Designing a minibinder against a Fis family transcriptional regulator

The starting design is a 69-residue minibinder that lays its first helix against a Fis family transcriptional regulator from Cupriavidus.

Target sequence: MAKSQKKRNKAYRPRPTLLDQLRATQRLYVESLPVRESEADRFRLAVLTSLDGITRGTGGAREWNTIVSALRHSHTLAHEGTGEEIMPALIAANDGMIRARERFERTGRMGFDGDALCDIRLALDLWFEQIQLCKISEVDRATRAVVAEYDGKARLPVPALTDVRQAA

Starting design: MKKRIIIKTTYTDKDGNEYDFTLTVDVDIDDDDLESDIYFLEFFFYFHASASYGISFTEYDSEVEVIDL

Structure prediction before any mutation:
Amino acid sequence: MAKSQKKRNKAYRPRPTLLDQLRATQRLYVESLPVRESEADRFRLAVLTSLDGITRGTGGAREWNTIVSALRHSHTLAHEGTGEEIMPALIAANDGMIRARERFERTGRMGFDGDALCDIRLALDLWFEQIQLCKISEVDRATRAVVAEYDGKARLPVPALTDVRQAA
Amino acid sequence: MKKRIIIKTTYTDKDGNEYDFTLTVDVDIDDDDLESDIYFLEFFFYFHASASYGISFTEYDSEVEVIDL
């Protein structure tokens, strides 16, 4: 049995092969391409499935996390200059997410009030359009920024977005 | 052309714990668009897994297989 050691010692890195170098070049090219509607739709469908789960009473903390992560992703893109005008819609949706989290913490039930649901649906529609204005690299960068904030704590481990960071 | 894309990914969290996942999707896609679609699938899956569990994965390593259907 040949030993693979790619994770035994992070300080040791094999020299890249020619194939590895060619793939790195292709990746740089791909990162500059615009996002396709079909690619953006994968993000949208995953998030809308989570929203449906909560609306139907079958969703919980995982579904809430997925939705707040989409809103944080949209906020990151808007803050970086893509679709800045949607920021008020993001703030309204975020306020609705906070209300749902507070109710969940008090009662154990995950659900959105009617205003929250409307605000969240609008923000997600705008997010879907926003992603399609991006290069793949911009969506990827925003994704990594959002992921870096998780720490894997409680059922709702990431606080909802607040205006404090946006006021700058 | 219909293709099957299989992505096997190992995610690592900040404590060094490893998580193995496999994503399989069937797509109807031109060969010219395949590299872009694979790249997008890799980071989409990264986003979705991280968001669903609320875990900050600090790195990932993936293997990709494409099968003509």

All structures and outcomes here come from computation, and none from an assay. Residues belong to the binder unless marked as the target's.

Along the helix, F40, F43, F44 and F47 cover a largely hydrophobic surface around target F43. At one end, D33 and D37 form salt bridges with target R36 and R42, and Y39 hydrogen-bonds to target E31 and D140. Toward the other, Y46 and S50 rest on target V147. Each variant is compared with the parent sequence, meaning the best design so far.

1. Scoring S36→A + H48→Y suggests essentially unchanged predicted binding. Position 36 trades a hydrogen bond to target E39 for contact with target V30, while Y48 reaches target A46 and T66. Elsewhere, contacts with target V35 and Y150 lapse, so gains and losses may cancel. Neither change is kept.

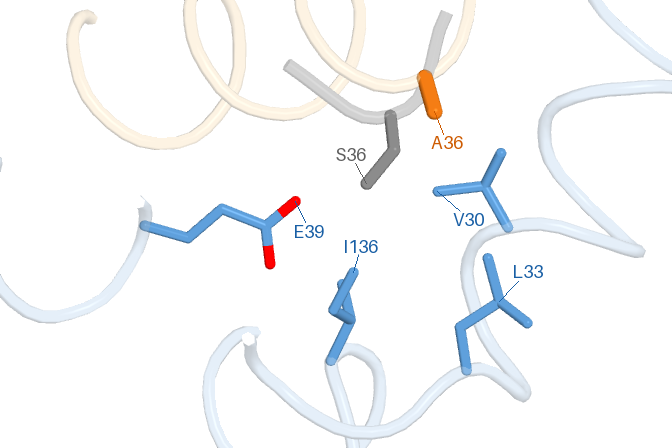
S36→A near target V30, E39 and I136, with the old side chain gray, the new one orange and target residues blue. Each close-up shows one of several predicted models, with close polar atoms joined by dashes; the description keeps to bonds found in a majority of the models.

2. K3→R + Y60→E is predicted to be detrimental to binding and is dropped. K3 has no steady partner, whereas Y60 hydrogen-bonds to target R144. Losing the tyrosine is the likelier cause, although the variant cannot be placed reliably on the target.

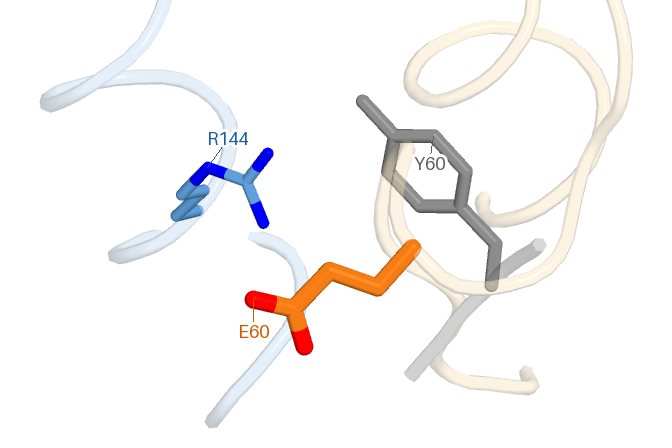
Y60→E beside target R144, with the variant laid onto the parent's pose.

3. E18→S + Y46→W may leave the binder about equally potent, as modelled. Position 18 makes no lasting contact either way. W46 retains the tyrosine's contacts with target T143 and V147 and adds target R144 as the binder shifts. The larger ring seems to fit without helping, and the parent sequence stays.

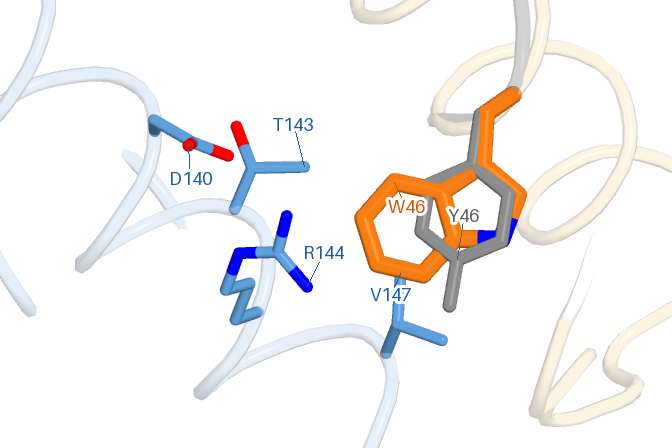
Y46→W near target T143, R144 and V147, with the old binder laid onto the new pose.

4. Scoring F40→L + F47→P suggests far poorer predicted binding, and the pair is discarded. In the parent sequence both rings touch target F43, and F47 also meets target S69, H73 and T143. No dependable complex emerges. Proline removes a ring and tends to break helices, making it the stronger suspect.

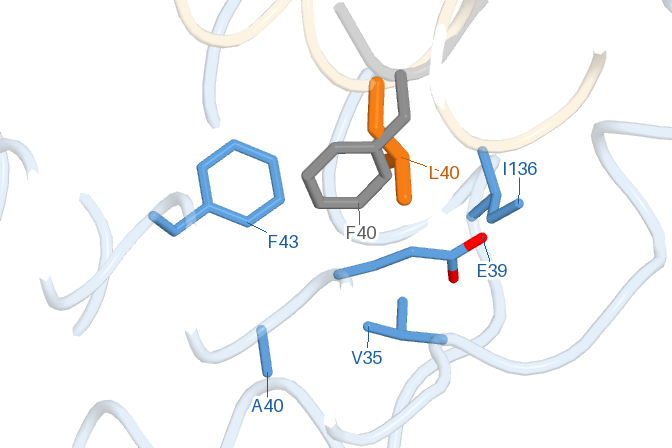
F40→L among target V35, E39, F43 and I136.

5. Y39→W + G54→F is expected to be highly detrimental to binding and is set aside. Tryptophan lacks the hydroxyl that Y39 offers target E31 and D140. Phenylalanine may distort the loop where G54 forms a backbone hydrogen bond with target G152. With the new arrangement uncertain, either could be responsible.

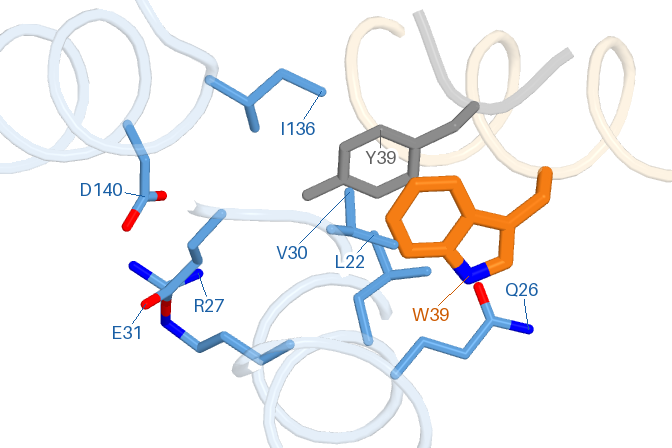
Y39→W among target R27, V30, E31, I136 and D140.

6. S56→I + E63→L may render the binder far less potent, by prediction, and is not kept. S56 hydrogen-bonds to the backbone of target V147, which an isoleucine side chain cannot do, while E63 has no stable contact. This points to position 56, though there is no trustworthy model to confirm it.

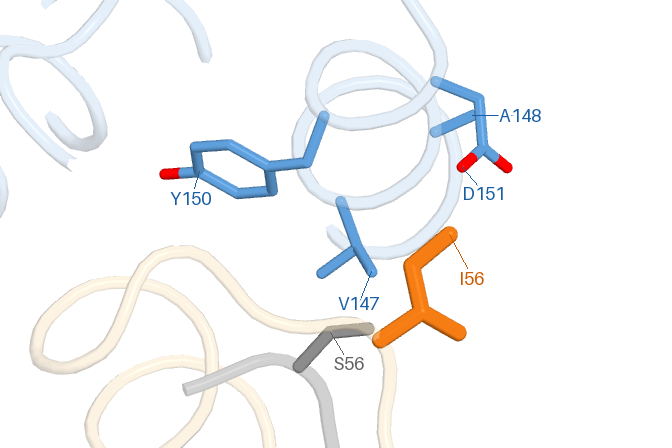
S56→I near target V147, A148, Y150 and D151.

7. Scoring F43→R + Y46→Q suggests poorer computed binding, so the parent sequence stands. Binder F43 lies against target F43, I136, V139 and D140, and Y46 against target T143 and V147. The variant's placement is unclear, but polar side chains probably suit this mostly nonpolar surface poorly.

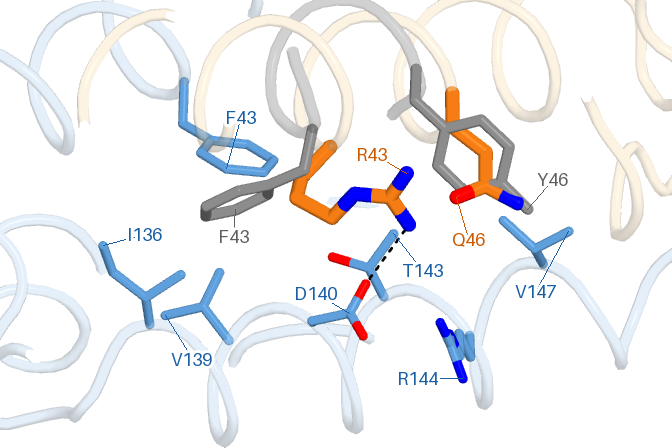
F43→R + Y46→Q facing target F43, I136, D140, T143 and V147.

8. S36→G + L41→R is predicted to harm binding and is dropped. Glycine removes the hydroxyl that bonds to target E39 and may loosen the helix. Arginine puts a positive charge where L41 leans on target R42, inviting repulsion. Both explanations are tentative without a reliable complex.

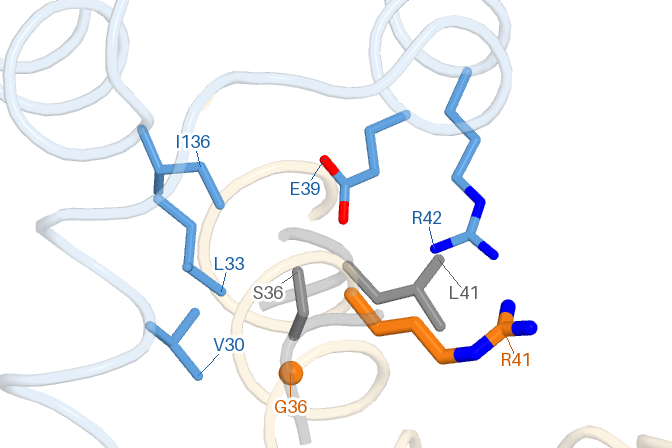
S36→G + L41→R near target V30, E39 and R42.

9. Y46→L + S52→Q may render the binder far more potent, as modelled. S52 only grazes the target, whereas the longer glutamine lies against target R62 and hydrogen-bonds to target T66. L46 keeps contact with target V147 but leaves target T143. Elsewhere, S36 gains a hydrogen bond to target R36 and Y39 loses its bond to target E31. Glutamine's reach is a plausible explanation, though neither change is tested alone. This variant becomes the parent sequence.

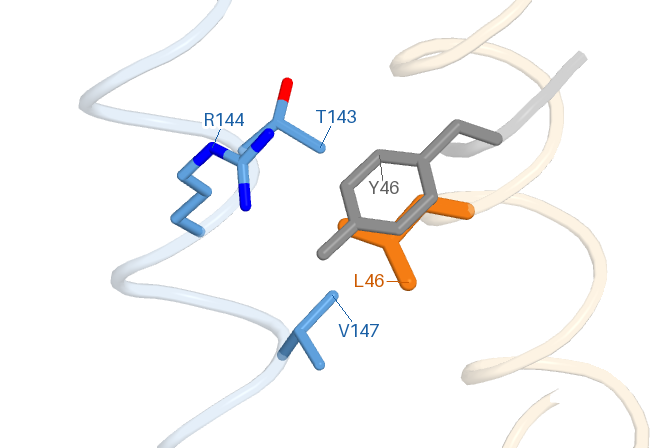
Y46→L beside target T143, R144 and V147.

10. Scoring F44→W + F47→P suggests much poorer predicted binding, and neither is retained. F44 fits against target R42, F43 and A46, where tryptophan may be too bulky. Proline again threatens the helix and removes the ring facing target H73. The complex is too uncertain to separate these effects.

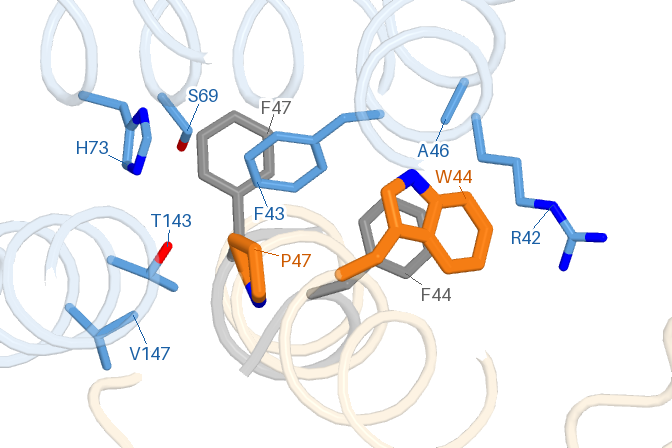
F44→W + F47→P near target R42, F43, A46, S69 and H73.

11. F47→L + F57→A is computed to be strongly detrimental to binding and is discarded. L47 touches target T143 and V146 but gives up target F43, S69, A70 and H73. Position 57 merely brushes target V147 before and after. Since leucine suits helices, the loss suggests that the ring at 47 itself matters, although F57 might also support the fold.

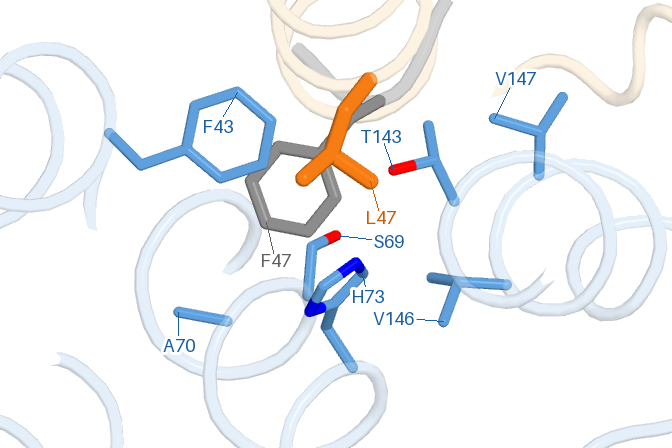
F47→L among target F43, S69, A70, H73, T143 and V146.

12. L41→I + F47→N may make the binder much less potent, by prediction, and is dropped. Small, polar asparagine is unlikely to fill the site of F47, and isoleucine, branched near the backbone, may fit less well against target R42. No clear binding arrangement is available to check either idea.

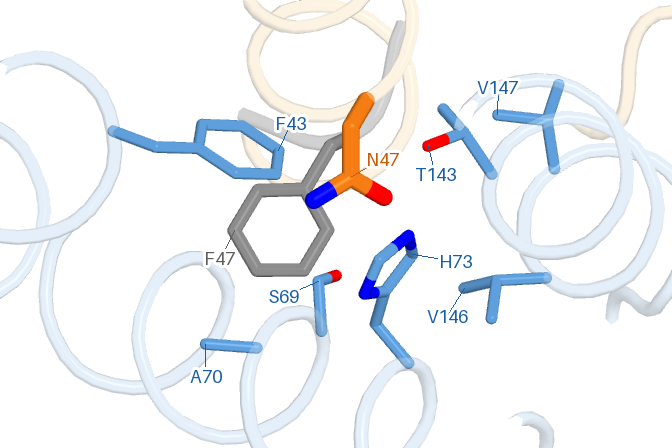
F47→N among target F43, S69, A70 and H73.

13. Scoring I29→W + S36→D suggests far weaker predicted binding, leaving the parent sequence in place. S36 touches target V30 and hydrogen-bonds to target R36 and E39, and aspartate could repel that glutamate. I29 has no steady target contact, but tryptophan there might disturb the fold. The variant's position remains unresolved.

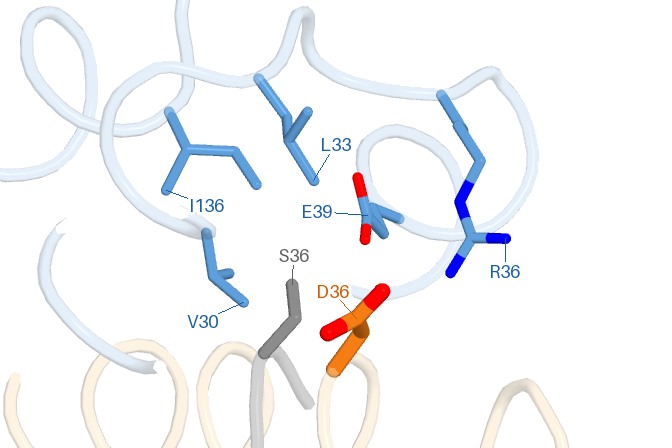
S36→D near target V30, R36 and E39.

14. E35→K + L41→I is expected to be very detrimental to binding and is not kept. In the parent sequence, E35 forms a salt bridge with target R27, so lysine would turn attraction into repulsion. The new complex is unreliable, however, and isoleucine beside target R42 may share the blame.

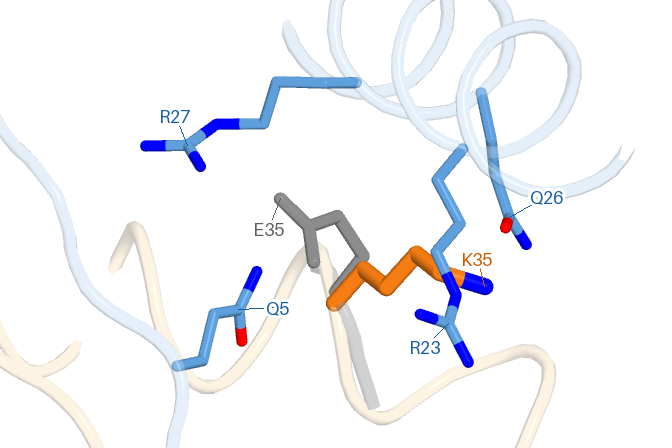
E35→K near target R23, Q26 and R27, with the variant laid onto the parent's pose.

15. D33→Y + F43→L may render the binder more potent, as computed. Y33 still rests on target R36, without the salt bridge. L43 keeps target F43 and D140 but loses target I136, V139 and T143. These contact losses do not explain the gain. Both changes enter the parent sequence.

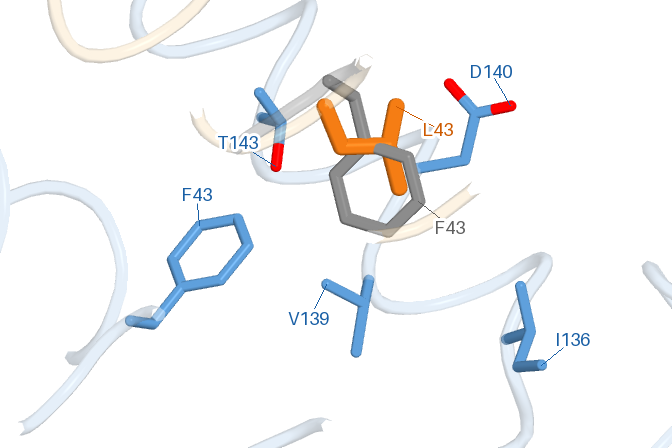
F43→L among target F43, I136, V139, D140 and T143.

16. E42→Q + I67→Q is predicted to be roughly neutral for binding. Q42 loses the salt bridge to target R27, and position 67 remains without a steady partner. Meanwhile, E35 gains a bridge to target R23 and K14 loses one to target D151. The bridge from E42 appears dispensable, and the parent sequence stays.

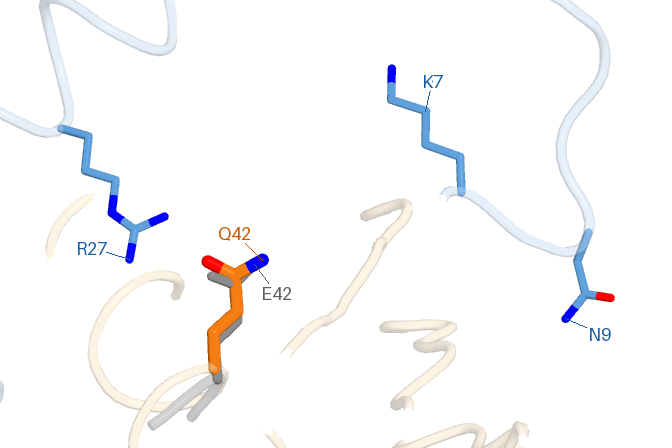
E42→Q near target K7, N9 and R27.

17. Scoring S36→A + F40→I suggests better predicted binding. A36 gives up the hydrogen bond to target E39. I40 keeps target E39 and I136 while losing target V35, F43 and V139. The same bridge exchange at E35 and K14 occurs as in variant 16, so the contacts offer no clear explanation. Alanine's preference for helices may help, although the earlier pair containing it is neutral. Both changes are carried forward.

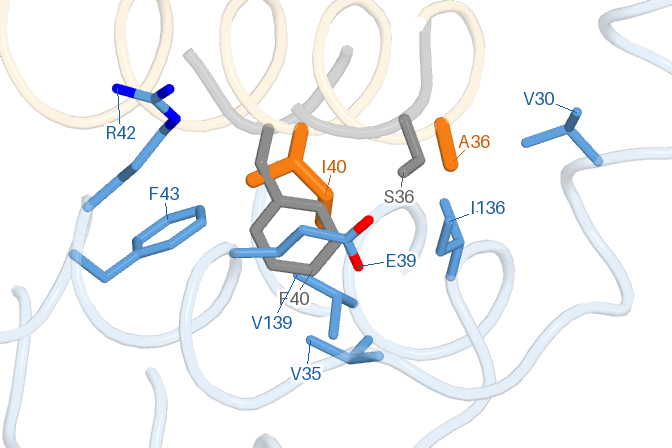
S36→A + F40→I near target V30, V35, E39, F43 and I136.

Variant 17 is the best design overall and is predicted to bind far better than the start. It carries D33→Y + S36→A + F40→I + F43→L + Y46→L + S52→Q.

Final design: MKKRIIIKTTYTDKDGNEYDFTLTVDVDIDDDYLEADIYILELFFLFHASAQYGISFTEYDSEVEVIDL

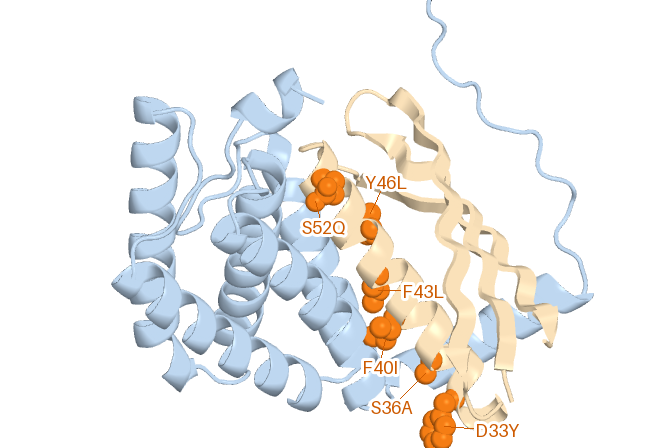
The whole final complex, with the target pale blue, the binder pale orange and side chains that differ from the start as orange spheres.

What does this target want from a binder? The predictions favor an unbroken helix with a hydrophobic face and polar partners at its ends, though paired changes make each position's role an inference. The clearest preference is for phenylalanine at 47, against target F43, S69, A70 and H73: every variant replacing it fares far worse. Y39, L41 and F44 also persist, while the smaller aliphatic I40, L43 and L46 serve well in place of rings.

At the edges, the predictions favor glutamine at 52 reaching target R62 and T66, tyrosine at 33 on target R36, and alanine or serine at 36. The best design also keeps acidic E35 facing target R23 and R27, D37 facing target R42, and S56 bonding to the target backbone. The predictions argue against proline in the helix, polar replacements on its hydrophobic face, and like charges facing each other, such as a base at 35 or 41 or an acid at 36.